Editing an antibody Fv against ribosomal silencing factor RsfS

The starting design was an antibody Fv that sat with all six CDR loops against the bacterial ribosomal silencing factor RsfS, covering part of its sheet, the adjoining loops and a helical stretch near the C terminus. Every structure and outcome described here was computed, and none was measured.

Target sequence: MRENLAEAIQTNQAATEICSSILNSCKDAKGQDLKLLSISEISDVADYFVIVSGRSDRQVQGIANRILEDLAIRGIKPFSLEGLEKGHWVLMDFGDIVVHVFYEPQREYYDLEGLWAKAPRVAL

Starting design: VH: EVQLVESGGGLVKPGGSLKLSCAASGFSISRHFMSWVRQTPEKRLEWVAMINGAEDFAYYPDSVKGRFTISRDNAKNTLYLQMSSLRSEDTAMYYCARHEPSVGMAYWGQGTLVTVSS VL: DIQMTQSPASQSASLGESVTITCLASQTIEDFLAWYQQKPGKSPQLLIYAADSLADGVPSRFSGSGSGTKFSFKISSLQAEDFVSYYCQQGYSRPPTFGGGTKLEIK

Predicted complex (target, then binder):
């Protein structure tokens, strides 16, 4: 009982700190339509999705690189990083947090917005 | 190693139903967009379904909407295509494919043949 | 739906030659175009994505170019294994759509 609570508290605190860094990086890089979704009650994939758009492939790369740089200061690296070279859709997997940085047409093509119509929003 | 293996194809009469499976290994299907694509006897490739990370949200072209349902079982790491009200024009080799960020449909299974005939 | 017009439908060539296959989109797809190879009895295999980027493990004799509505796929120094079918596919707008295919035959 106490061990499970301590793990839950530690996990939530770490995820919250990582989420805060990512959200700030997105805002500083002028990301568009930034969303944070709590998905732990819906899926076992992660606890949070961060979804943000860029108006160009270069802005998508800029947002993603800013996230990586800011988290690197904290000693945090993603478990996987996909799509950065083209900047159409960058996926950064931090375990409990998955970040999607979309070039706007790709956000519409894959329509992750349908996904978070069902997930609780976290106030930004 | 990423692998996708389709199964469940066969001969079915018009108006019938069939459920296809796509067993995935080397990755978790819950983390990826997945599609079904079919190839007709005339060798035309047609996309027929896509599912995102949430099991309830799927997309279809008008030609199969209302008749086909894509789904997944994350515990079995398996993608499904439930087909109903089948027509002769649904005869095709059915492939499942995994989408890659900024790349598109990069990994394909070997396919399973569906034949709709009297 | 975005129509993809692929040409030619078939093409003959000799070993060591170069060939070019084209795709025309009915409206702009920017650079969201892929090229697939399909060997007889096998599934399609991705060769080129984003109009000009080689997929992992694809030999450099394959190349792609174009943007907007006009795209080209080139095979330089044809090898025996290259005499198979090729398809383009747009990934700009749902539904993704494919060209009609090109069968490459040895002279």

Residues are numbered sequentially along each chain, not by an antibody scheme. Binder residues carry the label VH or VL, and all others belong to the target.

At the center of the interface, VH F33 lay against the target's W89, Y110 and L112, while VH S102 hydrogen-bonded to the backbone of G83, H88 and W89. VH R31 formed a salt bridge with D93. VL F32 rested on H88, Y103 and Q106, and CDR-L3 followed the helix from P105 to Y109. This design was the first template, meaning the best design so far, from which each candidate was made and against which it was judged.

The first candidate carried VL G91S in CDR-L3, where the glycine backbone hydrogen-bonded to Q106. It scored level with the template and was not kept. Serine preserved the bond and added contact with Y109, so there seemed to be room for a small side chain but little to gain from it.

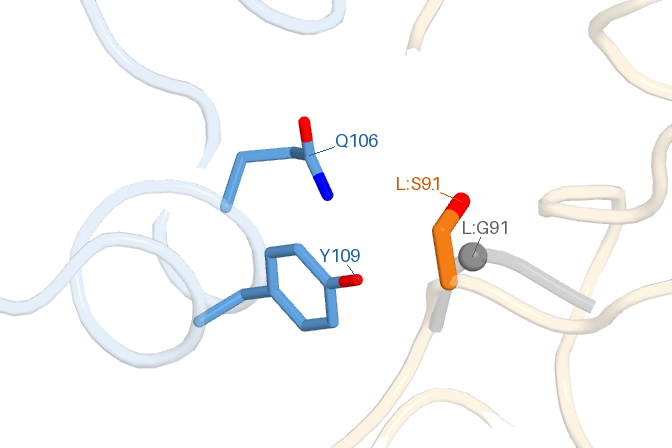
VL G91S beside Q106 and Y109, with the old side chain gray, the new one orange and target residues blue. In every panel, a dashed line is a polar contact in that particular model; the text goes by what most predictions agree on, which may be fewer bonds.

VH N52K changed a CDR-H2 asparagine that only grazed D111 and L115. The edit was computed to be unfavorable. Lysine formed no salt bridge with D111 and merely brushed H100. Its charge may have been poorly accommodated beside a largely nonpolar surface.

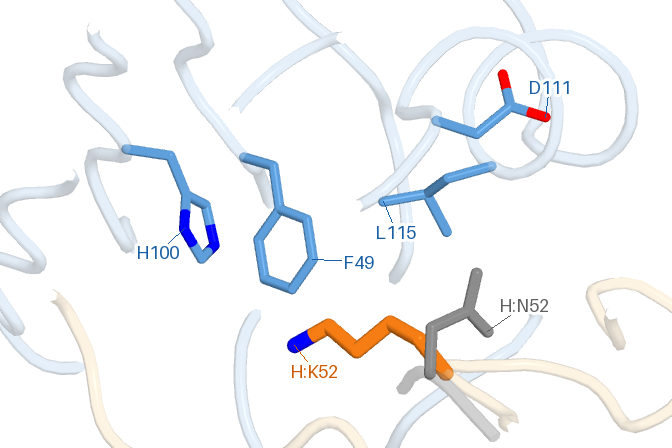
VH N52K with target residues F49, H100, D111 and L115.

In CDR-L1, VL E30D shortened a glutamate that both hydrogen-bonded to Y103 and lay against it. The score was essentially unchanged, and the template stayed. Aspartate retained the hydrogen bond without the packing, which suggests that the extra methylene contributed little.

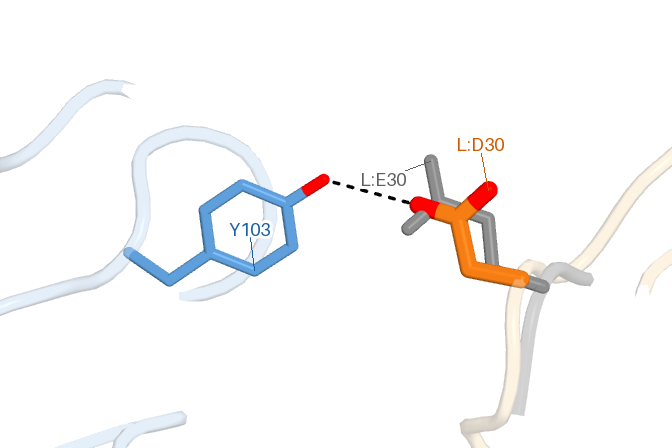
VL E30D with target residue Y103.

VH F33G removed the CDR-H1 ring that met W89, Y110 and L112. This candidate scored far below the template. Glycine made no lasting contact, and new interactions elsewhere (VH N52 with the Y110 backbone, VH E55 with L115, VL Y49 with K86) did not compensate. The ring probably supplied central hydrophobic packing, although glycine may also have loosened the loop.

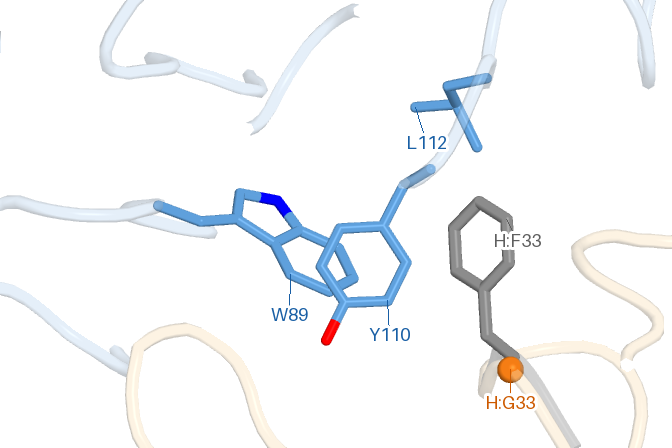
VH F33G with target residues W89, Y110 and L112.

The next candidate combined VH R31H and VH F33D. The arginine had paired with D93, touched V45 and hydrogen-bonded to its backbone, while the phenylalanine had covered W89, Y110 and L112. The pair was far inferior by the score. Neither new residue could be placed reliably, so contacts offer no explanation. Losing a salt bridge and putting a carboxylate against a hydrophobic patch are both plausible costs, but their shares cannot be separated.

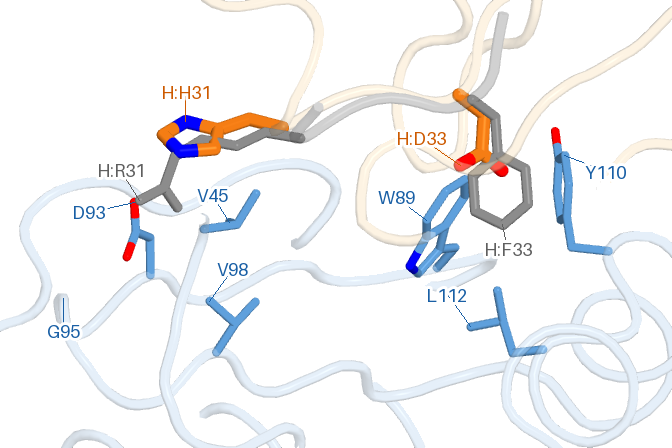
VH R31H and VH F33D with target residues V45, W89, D93, G95, V98, Y110 and L112.

VH A54F enlarged a CDR-H2 alanine that had only marginal contact with L115. It scored above the template and replaced it. The ring reached S43 in a target loop and F49 in the sheet. Elsewhere, VH F57 gained contact with K118, and VH F33 lost contact with L112. The likely benefit was burial of nonpolar surface that a methyl group could not reach.

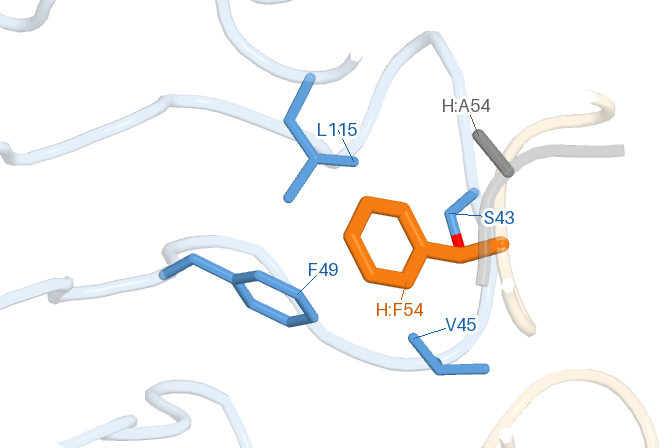
VH A54F with target residues S43, V45, F49 and L115.

On that template, VH N52F replaced the asparagine, which now just skimmed L115. The edit was computed to be favorable and was carried forward. Phenylalanine settled against F49 and L112, and VH F33 regained L112, although VL D31 came near the like-charged D57 of the target. Set beside the lysine result, this suggests that the site rewarded nonpolar surface more than simple length.

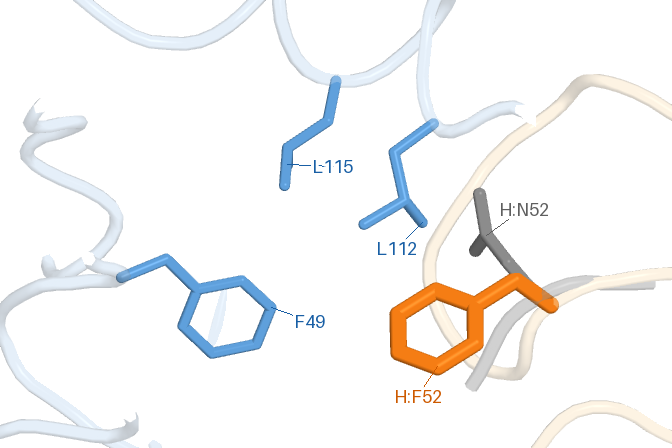
VH N52F with target residues F49, L112 and L115.

VH F52I and VH E55V were then made together. The phenylalanine had rested on F49 and L112, whereas the glutamate made only glancing contact with D111, L112, G114 and L115. Superior by the score, this candidate became the template. VH I52 met L112 and L115, and VH V55 fitted against I39, I42, S43 and L115.

Neighboring contacts shifted too. VH S30 took over packing against V45 from VH R31, which gained a hydrogen bond to the G95 backbone. VH F33 reached H100, and VH F54 ceased packing against I42 and S43. Exchanging a loosely engaged charge for a compact hydrophobic group plausibly helped the loop fit, but neither edit was tested alone, so the gain belongs to the pair.

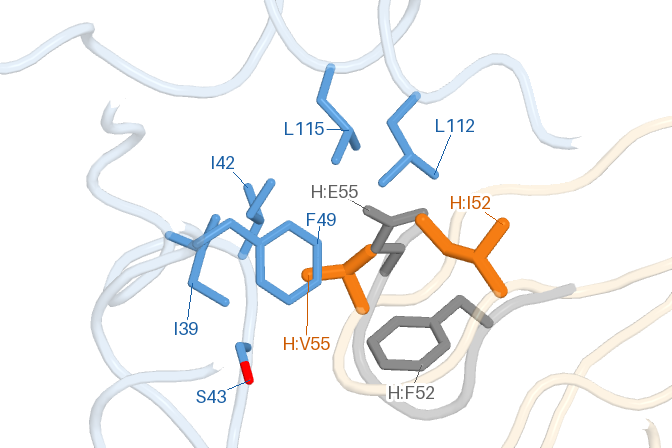
VH F52I and VH E55V with target residues I39, I42, S43, F49, L112 and L115, the old binder laid onto the new pose.

VH F54I altered a residue whose ring by now lay among V45, F49, L91, D93 and V98, and whose backbone hydrogen-bonded to S43. The result fell far below the template in score. Isoleucine kept the backbone bond and the contacts with V45, F49 and V98, but lost L91 and D93, while VH V55 picked up F49. Hydrophobicity alone was apparently insufficient, and the site probably needed the reach and flat shape of a ring.

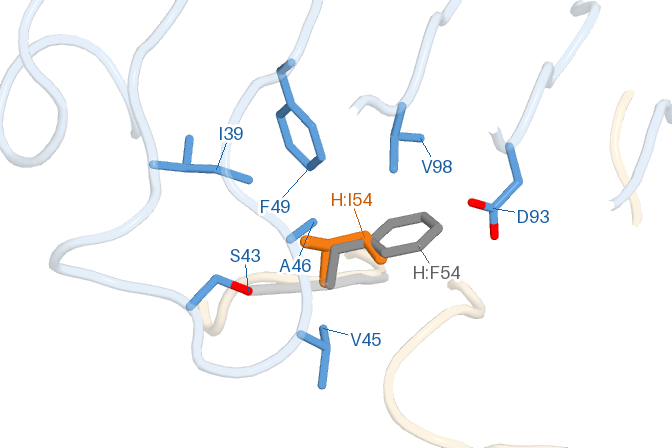
VH F54I with target residues I39, S43, V45, A46, F49, D93 and V98.

Another candidate joined VH S102T in CDR-H3 to VL F32R in CDR-L1. The serine had hydrogen-bonded to the backbone of G83, H88 and W89 and nestled against G83, K86 and H88. The phenylalanine had touched H88, Y103 and Q106. Together the edits were computed to be strongly unfavorable. Threonine lost both interactions with G83. Arginine kept the ring's partners and added a hydrogen bond to Q106, but the bond from VL G91 to Q106 disappeared. The added methyl may have crowded a tight loop, or arginine may have disturbed the arrangement around Q106, and this candidate cannot distinguish the two.

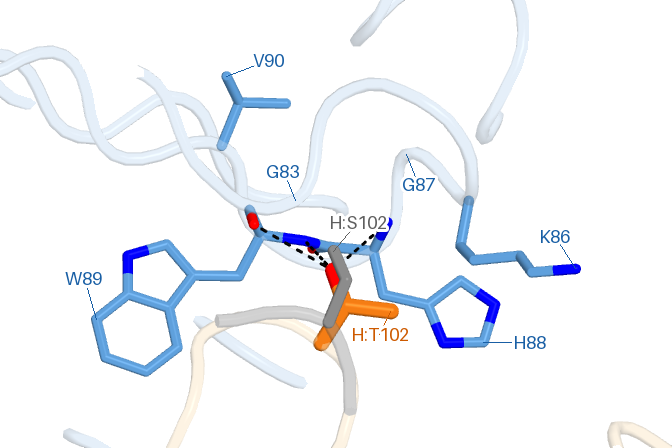
VH S102T with target residues G83, K86, G87, H88, W89 and V90.

VH F54Y added a hydroxyl to the ring that contacted V45, F49, L91, D93 and V98. It scored about the same as the template, so phenylalanine was retained. Tyrosine kept the backbone bond to S43 and gained a hydrogen bond to D93, but no longer touched L91. The new bond may only have repaid that loss and the cost of stripping water from the hydroxyl. The contrast with isoleucine supports a preference for an aromatic ring here.

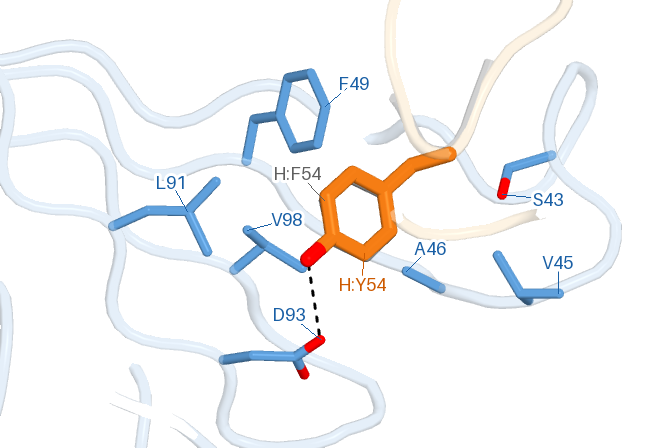
VH F54Y with target residues S43, V45, A46, F49, L91, D93 and V98.

With VH I52W, an indole replaced the branched side chain lying against L112 and L115. The candidate was inferior by the score. Tryptophan kept both partners and added F49 and Y110. Elsewhere, VH V55 gained F49 and VL D31 hydrogen-bonded to H88, while VH S102 lost contact with K86. The broader contacts do not explain the decline, though so bulky a group may have strained the fit.

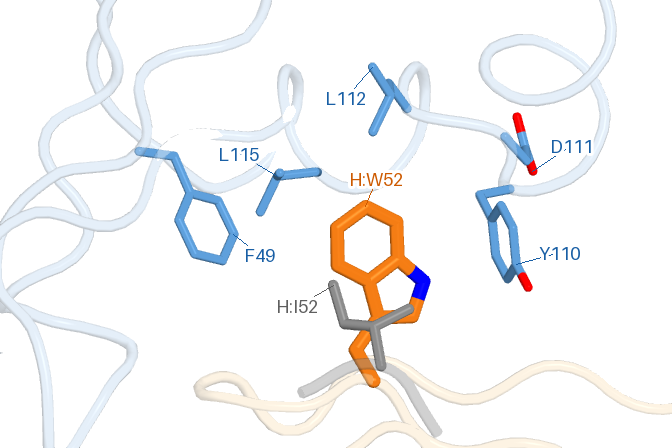
VH I52W with target residues F49, Y110, D111, L112 and L115.

VL F32N put a small amide in place of the ring spanning H88, Y103 and Q106. It scored below the template. Asparagine made only a hydrogen bond to Q106, and VL E30 stopped packing against Y103, although VH H99 recovered its starting hydrogen bond and packing with Y110. A polar contact was probably a poor substitute for a ring against the target's aromatic side chains.

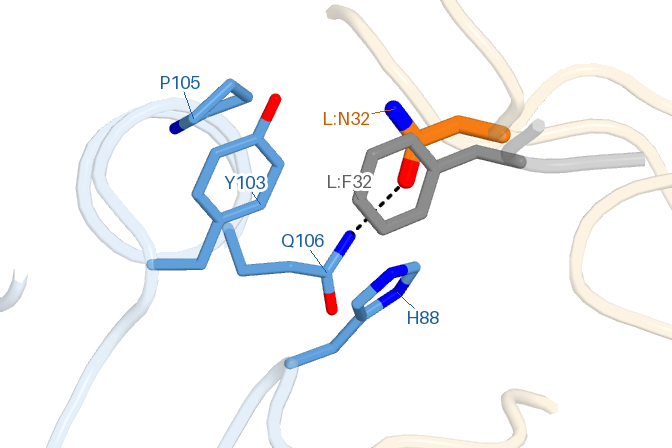
VL F32N with target residues H88, Y103, P105 and Q106.

VL R94L changed a CDR-L3 arginine that lay along Y109, hydrogen-bonded to its backbone and formed a salt bridge with D111. By the score, this candidate was far inferior. Leucine preserved the packing but neither polar interaction, which suggests that the guanidinium group supplied most of this position's value.

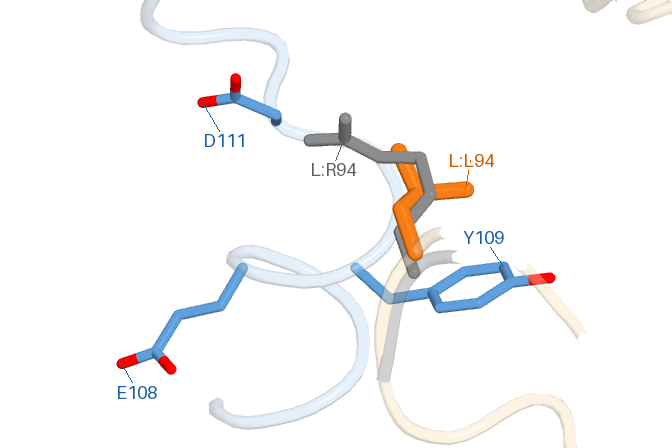
VL R94L with target residues E108, Y109 and D111.

The best design overall therefore carried VH N52I, VH A54F and VH E55V relative to the start, all in CDR-H2. It scored far above the starting design, and its interface was predicted with confidence.

Final design: VH: EVQLVESGGGLVKPGGSLKLSCAASGFSISRHFMSWVRQTPEKRLEWVAMIIGFVDFAYYPDSVKGRFTISRDNAKNTLYLQMSSLRSEDTAMYYCARHEPSVGMAYWGQGTLVTVSS VL: DIQMTQSPASQSASLGESVTITCLASQTIEDFLAWYQQKPGKSPQLLIYAADSLADGVPSRFSGSGSGTKFSFKISSLQAEDFVSYYCQQGYSRPPTFGGGTKLEIK

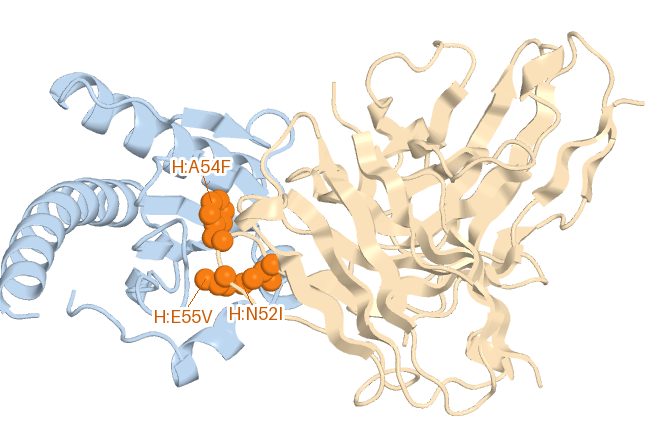
The whole final complex, with the target pale blue, the binder pale orange and the side chains that differ from the start as orange spheres.

Taken together, the predictions favored a binder that covered the nonpolar surface of RsfS around I39, I42, V45, F49, V98, L112 and L115 with well-fitted hydrophobic side chains. That meant phenylalanine or tyrosine at VH 54, with isoleucine at VH 52 and valine at VH 55 as the best pairing tried. They also favored keeping the rings of VH F33 against W89 and Y110 and of VL F32 against H88 and Y103, along with the charge of VL R94 beside D111. VH R31 and VH S102 appeared worth preserving for their polar contacts, although each was changed only alongside another edit.

Conservative edits at VL 30 and VL 91 made little computed difference. The predictions disfavored lysine or tryptophan at VH 52, isoleucine at VH 54, removal of the ring at VH 33 or VL 32, and a purely hydrophobic replacement at VL 94. Matching the shape and polarity of each patch seemed to matter more than simply adding contacts.